# Mutating an antibody Fv against a sugar transporter subunit

The starting design is an antibody Fv modelled against subunit IIA of a Lactobacillus PTS sugar transporter. Every structure and outcome here is computed, and none comes from an experiment.

Target sequence: MKIEEEYLRVKISKFSELKDCVINLTRKLEPSLSREEILADIKKRDEMGDGLVSTSILIIHVIDQKIKQDTIFYITLENKISYFSVSEKNDYQLAKVILLVINPKHNLTSANHLMNFIKNK

Starting design: VH: EVQLVESGGGLVKPGGSLRLSCAASGFNIEYQTMSWVRQTPEKRLEWVATIKGFLGPKYFPDSVQGRFTISRDNAKNSLYLQMNSLRAEDTAVYYCARIVGRELTQVFDSWGQGTTVTVSS VL: DIVMTQTPLSLSVTPGQPASISCKSSQSLVNSRGLRFLNWYLQKPGQSPQLLIYLASNRFSGVPDRFSGSGSGTDFTLKISRVEAEDVGVYYCLQDLQRQPTFGGGTKVEIK

This is the structural model for those sequences.
């Protein structure tokens, strides 16, 4: 299964708007998922440890067997937004978000662009 | 059912190396924040290492920094602790532990049975 | 490192009587949002540690209500209102305010 990769720039001012953005992107990709199902998938994944991978980069996972086309969205935020990290017990200013929309039954094969996005500020 | 099973403990001379394994079942270790915690012969509990889920960073206390490394093998759903330059004070029962989010904090919710490491000349 | 000091080192308790365990930290365990990052674990004989209390006062799922946690700042207390035989073991406090969590030295609870 080839993973699709898409780059976006978004203008949002707070984390609740990021959640809406994530839901909209996920629903465009997989219309069979409801807003409630997407939020539940995110919550379930966050309970395993939040996705903060640096002081300004957050990975959000939507993991669901309904996902037909595994996709990575590389999201650059035009304005930094505040995020409280449960794992780090501190507030951070997010500049980038990586959204993984994946089926747990699929093999995720390549992350070369993922690491490049993390490293390039 | 969540299970964590440690192995690889044994008797080793000072300056030696040992690799501990933790086989996980009932959850996907790739996304899971995991830790090693050791219990000394005096029954003190000491945190040894944490690896955050999916591309997350690794953390160690000063007492083992540079000597121990933590890793996972997603295909085997397993966690590892590589211990180098072992010292007598590293003698302990080593537990593999899972960290989960609970409200606005994290907790060790599941522990393995432990594997014993003895460093003795 | 945040140093965690538990007292007493051991308790011998008549069944049905209360028990109280103190945990003191070398610095405040309260973050800027008012959360108290102090947890309590019990290690029963021959078992691995198990969670009792998180965020100073919240009981973990399945923990009896005879266990209660209290305190703030640097001073925290675990109370058992009526000690039962199944409560025997070593109790540990844990701070996880910082990236490096540290445990108290443990308090052994026995039935006499």
């Amino acid at each position: 299964m080839k993973i699709e990769e898409e780059y976006l720039r978004v203008k949002i001012s707070k984390f609740s708007e990021l959640k809406d953005c994530v839901i909209n992107l996920t629903r465009k990709l997989e219309p069979s998922l409801s807003r409630e199902e997407i939020l539940a998938d995110i919550k379930k994944r966050d309970e395993m440890g939040d996705g903060l991978v640096s002081t300004s980069i957050l990975i959000i996972h939507v993991i669901d067997q309904k996902i037909k086309q595994d996709t990575i969205f590389y999201i650059t935020l035009e304005n930094k937004i505040s995020y409280f990290s449960v794992s780090e017990k501190n507030d951070y200013q997010l500049a980038k978000v990586i959204l993984l929309v994946i089926n747990p039954k699929h093999n995720l094969t390549s992350a070369n662009h993922l690491m490049n996005f993390i490293k390039n500020k | 059912e969540v299970q964590l099973v440690e192995s690889g403990g044994g008797l080793v001379k000072p300056g030696g190396s040992l690799r501990l394994s933790c086989a996980a079942s009932g959850f996907n270790i790739e996304y899971q924040t995991m830790s090693w915690v050791r219990q000394t012969p005096e029954k003190r509990l000491e945190w040894v290492a944490t690896i955050k889920g999916f591309l997350g960073p690794k953390y160690f206390p000063d007492s083992v920094q540079g000597r121990f490394t933590i890793s996972r093998d997603n295909a085997k759903n397993s966690l590892y602790l590589q211990m180098n330059s072992l010292r007598a004070e590293d003698t302990a029962v080593y537990y593999c532990a899972r960290i989960v989010g609970r409200e606005l904090t994290q907790v060790f919710d599941s522990w393995g049975q432990g594997t014993t490491v003895t460093v003795s000349s | 490192d945040i140093v965690m000091t538990q007292t007493p080192l051991s308790l011998s308790v008549t069944p049905g009587q209360p028990a109280s365990i103190s945990c003191k930290s070398s610095q405040s365990l309260v973050n800027s949002r008012g959360l108290r990052f102090l947890n309590w674990y019990l290690q029963k004989p021959g078992q691995s540690p198990q969670l009792l209390i998180y965020l100073a006062s919240n009981r973990f799922s399945g923990v009896p209500d005879r266990f209660s946690g209290s305190g703030s700042g640097t001073d925290f207390t675990l109370k058992i209102s009526r000690v039962e035989a199944e409560d025997v073991g070593v109790y540990y406090c844990l701070q996880d305010l910082q990236r490096q969590p540290t445990f108290g030295g443990g308090t052994k609870v026995e039935i006499k």

Numbering is sequential along each chain. Binder residues carry VH or VL, and unprefixed residues belong to the target.

VH Y31, VH Q32 and VH T33 gather around M48, at the end of a target helix. VH K52 pairs with D50 and E88, while VH F54 rests on a largely hydrophobic patch. VL meets F84, E88, K89 and D91. Each design is made from and compared with the best so far, called the reference.

## VH F54L

Q: VH F54 lies against I59, H61, L100, L108 and L114. What does leucine do here?

A: Predicted affinity decreases, and the reference stays. No reliable pose emerges, so contacts cannot explain the loss. Leucine may give up the ring's fit and offer nothing in exchange.

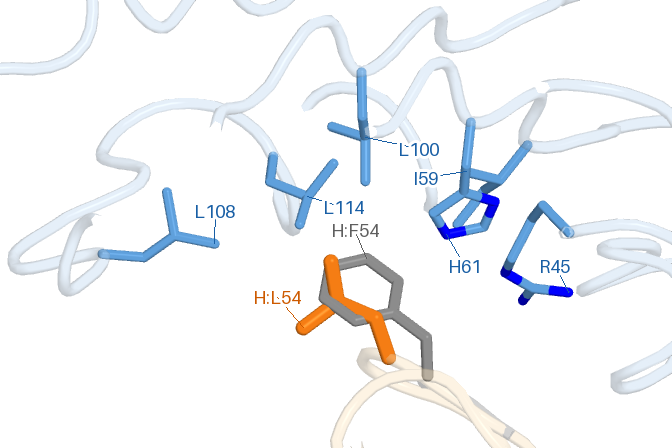
VH F54L is shown near target I59, H61 and L114, with the old side chain gray, the new one orange and target residues blue. Throughout, dashed lines are the polar contacts of just the one model drawn; the discussion ignores those that don't recur across predictions.

## VH G101A

Q: VH G101, in CDR-H3, hydrogen-bonds to E47, backbone to backbone. What follows from adding a methyl group?

A: Predicted affinity increases, making this the reference. Alanine keeps the bond and also rests against E47, which probably accounts for the gain.

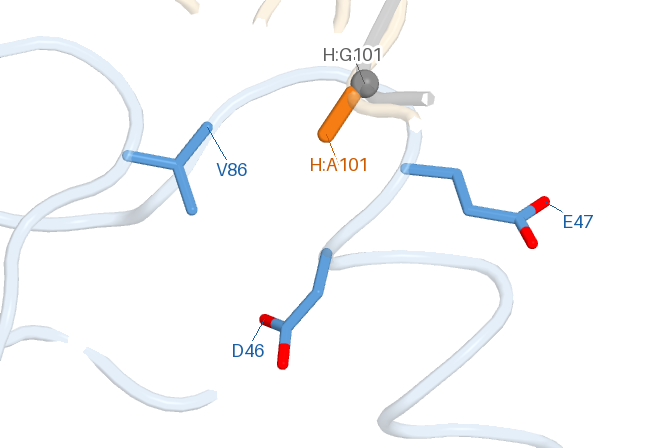
VH G101A is shown with target D46, E47 and V86.

## VH A101F and VH Q106Y

Q: VH A101 touches E47, and VH Q106 touches V86 and S87. What if both become aromatic?

A: Predicted affinity holds about level, so neither is kept. Phenylalanine extends to M48, G49, V86 and S87, while tyrosine moves to K89. Losses elsewhere, including the salt bridge from VL R33 to D91, may offset the added packing.

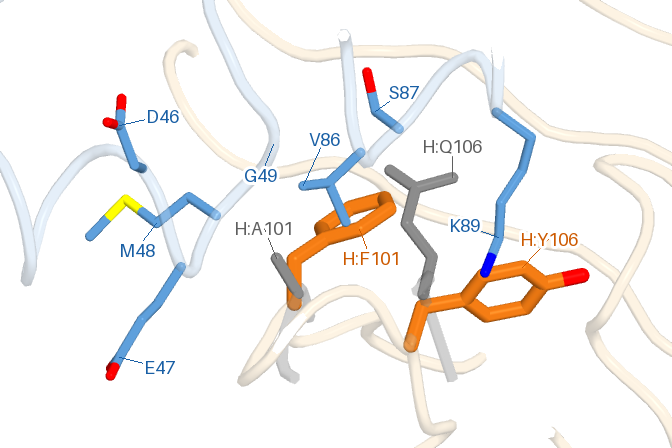
VH A101F and VH Q106Y appear with target E47, M48, V86, S87 and K89.

## VH N28Y and VH G53R

Q: VH N28 grazes M48, and VH G53 grazes R45. How do larger residues fare?

A: Predicted affinity decreases sharply, and both are dropped. Without a trustworthy pose, the cause is uncertain. Arginine might crowd CDR-H2 or repel R45, but the tyrosine could also be responsible.

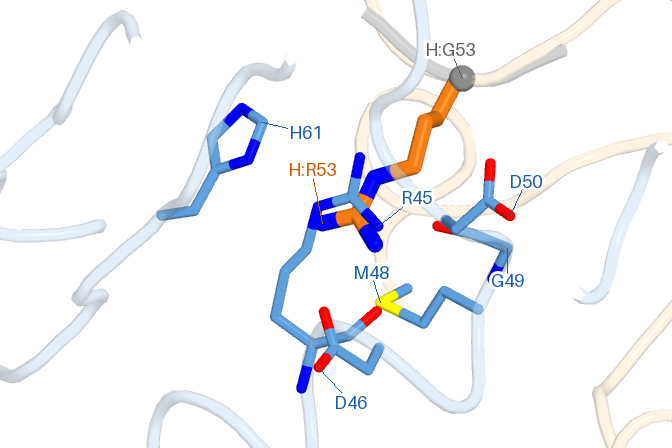
VH G53R is laid onto the reference pose near target R45, D46 and D50.

## VH L104I and VL R99S

Q: VH L104 leans on F84, and VL R99 forms a salt bridge with E88. What do isoleucine and serine change?

A: Predicted affinity scarcely moves, and the reference stands. Isoleucine only brushes F84 and V86. Serine hydrogen-bonds to E88, perhaps partly replacing the charge pair.

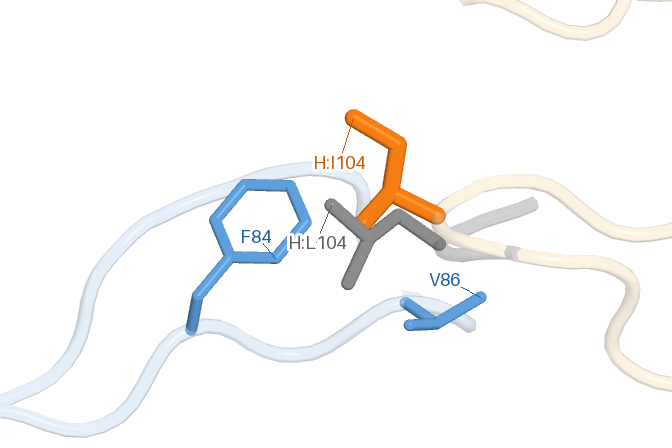
VH L104I is shown beside target F84 and V86.

## VH Q32M and VH V100Y

Q: VH Q32 touches M48 and hydrogen-bonds to its backbone, while VH V100 hardly reaches E47. What happens with methionine and tyrosine?

A: Predicted affinity decreases, so neither is retained. Tyrosine gains packing and a hydrogen bond at E47, but methionine keeps only the M48 packing. Hydrogen bonds from VH T33 to M48 and VH Y59 to E88 also go, and these losses plausibly outweigh the gain.

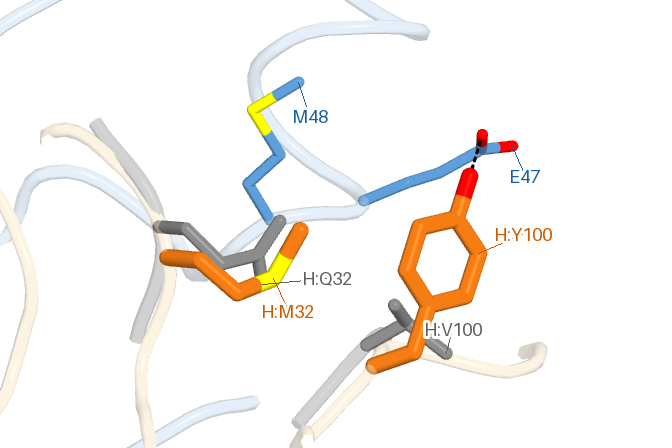
VH Q32M and VH V100Y appear with target E47 and M48.

## VH Q32V and VL D96Q

Q: VH Q32 bonds to M48, and VL D96 holds K89 through a backbone hydrogen bond and a salt bridge. How do valine and glutamine compare?

A: There is a large decrease in predicted affinity, and the reference stays. Valine touches M48 without bonding, and neutral glutamine keeps only the backbone bond. VH K52 also loses its pairing with D50. Polar losses on both chains probably contribute, though neither mutation is isolated.

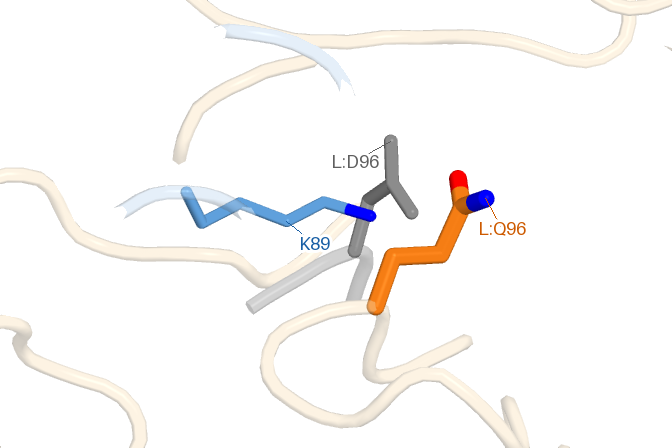
VL D96Q is shown with target K89.

## VH F54D and VL F37Y

Q: In the reference, VH F54 contacts H61, L100 and L114, and VL F37 lies along K89. What do aspartate and tyrosine bring?

A: Predicted affinity increases, and both enter the reference. Aspartate forms a salt bridge with R45, hydrogen-bonds to H61 and touches I59, while tyrosine stays against K89. The hydrophobic patch has polar neighbours that aspartate can engage and leucine cannot. That may explain the gain, although the two mutations' shares are unknown.

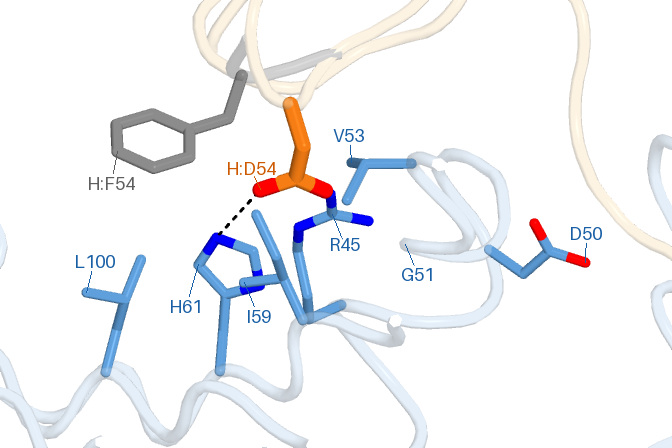
VH F54D is shown among target R45, I59 and H61.

## VH A101G and VL L97R

Q: VH A101 sits against E47, and VL L97 skims K89. What if glycine returns alongside an arginine?

A: Predicted affinity decreases, and the pair is discarded. Arginine still only skims K89, while glycine keeps the backbone bond but loses the E47 packing. Given the earlier single mutation, the missing methyl is a likely cause.

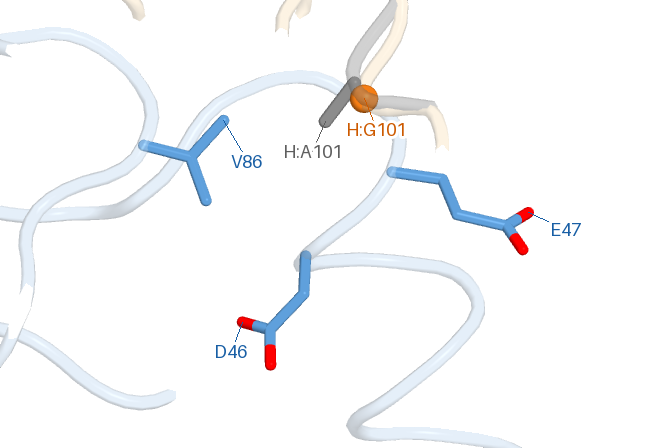
VH A101G appears with target D46, E47 and V86.

## VH Y31F and VH T105D

Q: VH Y31 nestles against R45, H61 and I63, while VH T105 brushes V86. What comes of removing the ring's hydroxyl and introducing an acid?

A: Predicted affinity is essentially unchanged, as is the reference. Phenylalanine keeps the same partners, suggesting the ring does the work. Aspartate only grazes V86 and K89, and VL D96 loses its salt bridge without an evident net cost.

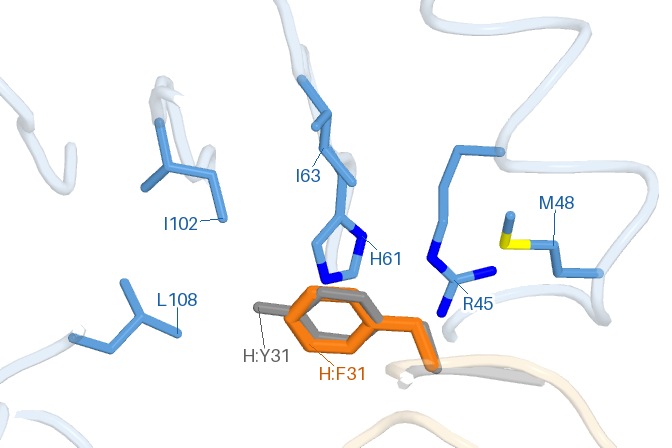
VH Y31F is shown with target R45, H61 and I63.

## VH T33E and VL R33G

Q: VH T33 bonds to the M48 backbone through both backbone and side chain. VL R33 touches F84 and pairs with D91. How do glutamate and glycine fare?

A: Predicted affinity decreases steeply, and neither is kept. Glutamate retains the backbone bond, but its side chain bonds to S87 instead. Glycine makes no lasting contact, and VL L35 also leaves F84. Either mutation could drive the loss.

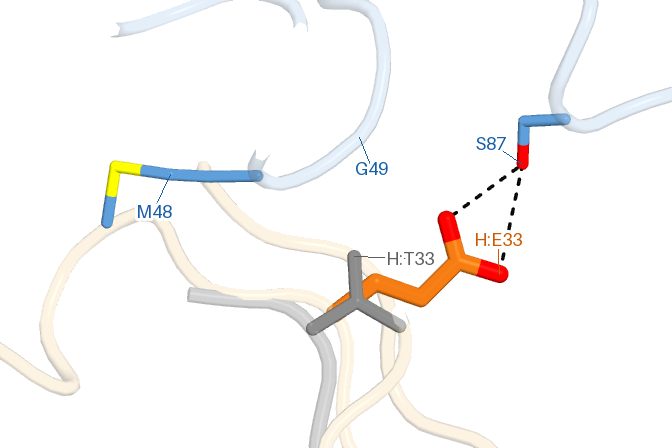
VH T33E appears with target M48, G49 and S87.

## VH Q32W and VH P57I

Q: VH Q32 now touches M48 without a hydrogen bond, and VH P57 has no stable target contact. What do tryptophan and isoleucine do?

A: Predicted affinity increases, and this design becomes the reference. Tryptophan spans E47 and M48, isoleucine reaches V53, and VH K52 regains a bond to the L52 backbone. Broader packing from either or both probably helps. Unlike methionine and valine earlier, tryptophan replaces a glutamine that has already lost its bond.

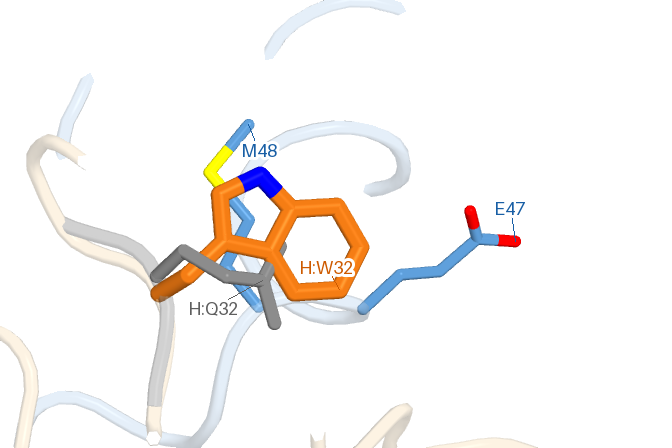
VH Q32W is shown beside target E47 and M48.

## VH I99V

Q: VH I99 lies at the fringe of E47 and M48. What does shortening it do?

A: Predicted affinity stays about the same, so isoleucine remains. Valine is equally peripheral, which likely leaves little to gain or lose.

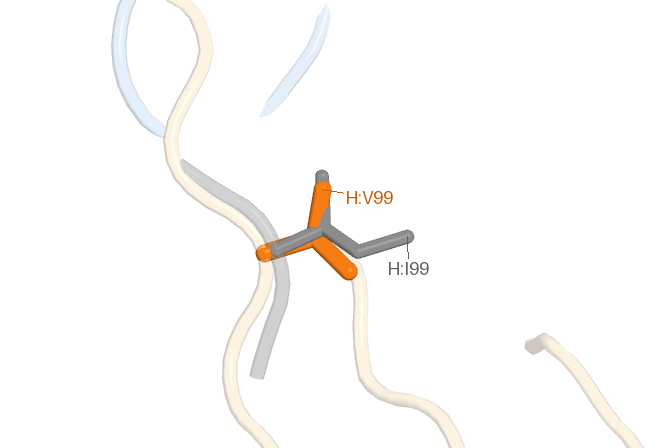
VH I99V is shown with no target residue close enough to draw.

## VH L104Y

Q: VH L104 rests on F84. How does an aromatic ring compare?

A: No clear change appears in predicted affinity, and leucine stays. Tyrosine also rests on F84. Together with the isoleucine design, this suggests a tolerant position.

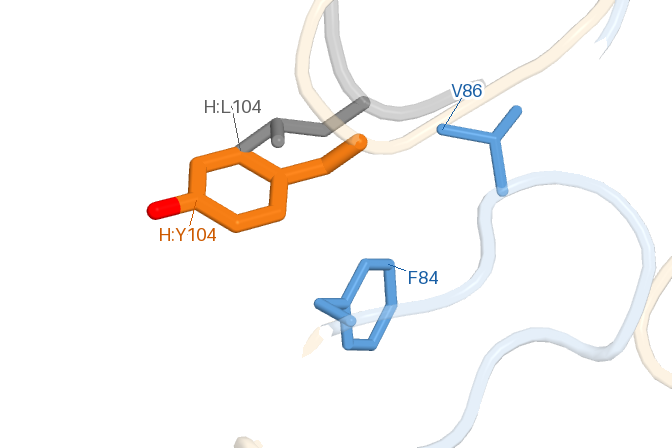
VH L104Y appears with target F84 and V86.

## VL R33L

Q: VL R33 lies against F84 and forms a salt bridge with D91. What happens with leucine?

A: Predicted affinity decreases, so arginine stays. Leucine preserves the F84 contact but cannot pair with D91, and VL N31 loses its bond to the K89 backbone. Arginine's charged tip therefore seems useful here.

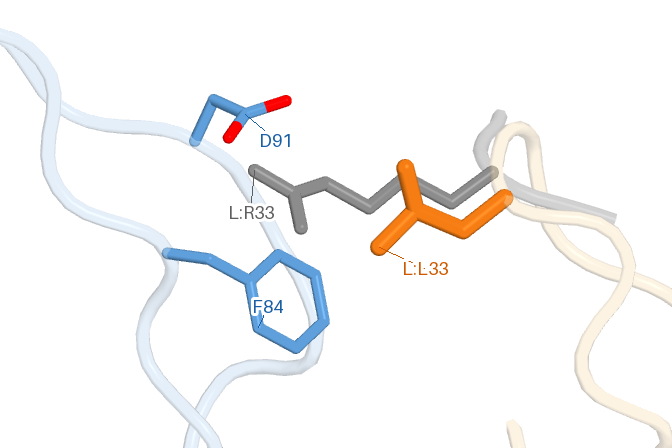
VL R33L is shown with target F84 and D91.

## What the target wants

The best design carries VH Q32W, VH F54D, VH P57I, VH G101A and VL F37Y. Its predicted affinity is far above that of the start, and its interface is modelled with confidence.

Final design: VH: EVQLVESGGGLVKPGGSLRLSCAASGFNIEYWTMSWVRQTPEKRLEWVATIKGDLGIKYFPDSVQGRFTISRDNAKNSLYLQMNSLRAEDTAVYYCARIVARELTQVFDSWGQGTTVTVSS VL: DIVMTQTPLSLSVTPGQPASISCKSSQSLVNSRGLRYLNWYLQKPGQSPQLLIYLASNRFSGVPDRFSGSGSGTDFTLKISRVEAEDVGVYYCLQDLQRQPTFGGGTKVEIK

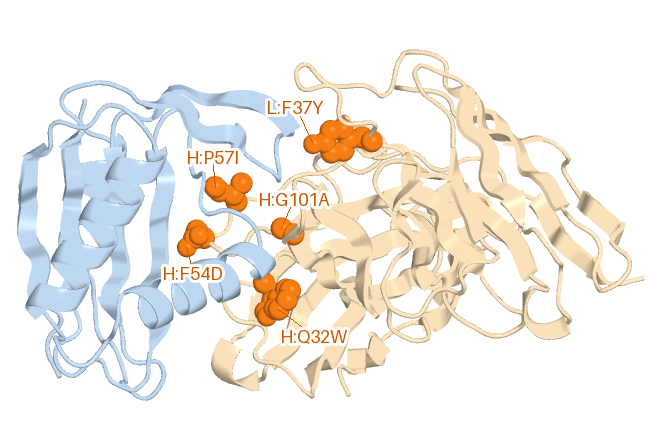
The final complex shows the target in pale blue, the binder in pale orange and side chains that differ from the start as orange spheres.

At the helix bearing E47 and M48, the predictions favor backbone hydrogen bonds from VH T33 and VH A101, surrounded by packing: rings at VH 31 and VH 32, and a methyl at VH 101. That methyl is the only gain isolated by a single mutation.

In CDR-H2, they favor complementary charges, with VH D54 facing R45 and H61 and VH K52 facing D50. Aliphatic VH L55 and VH I57 cover V53. On VL, they favor arginine at VL 33 for F84 and D91, with an aromatic at VL 37 and aspartate at VL 96 around K89.

The predictions disfavor leucine at VH 54 or VL 33, and glycine at VH 101. Paired mutations also caution against enlarging VH N28 and VH G53 together, or giving up several polar contacts at once. The changes tried at VH 99 and VH 104 bring no predicted advantage.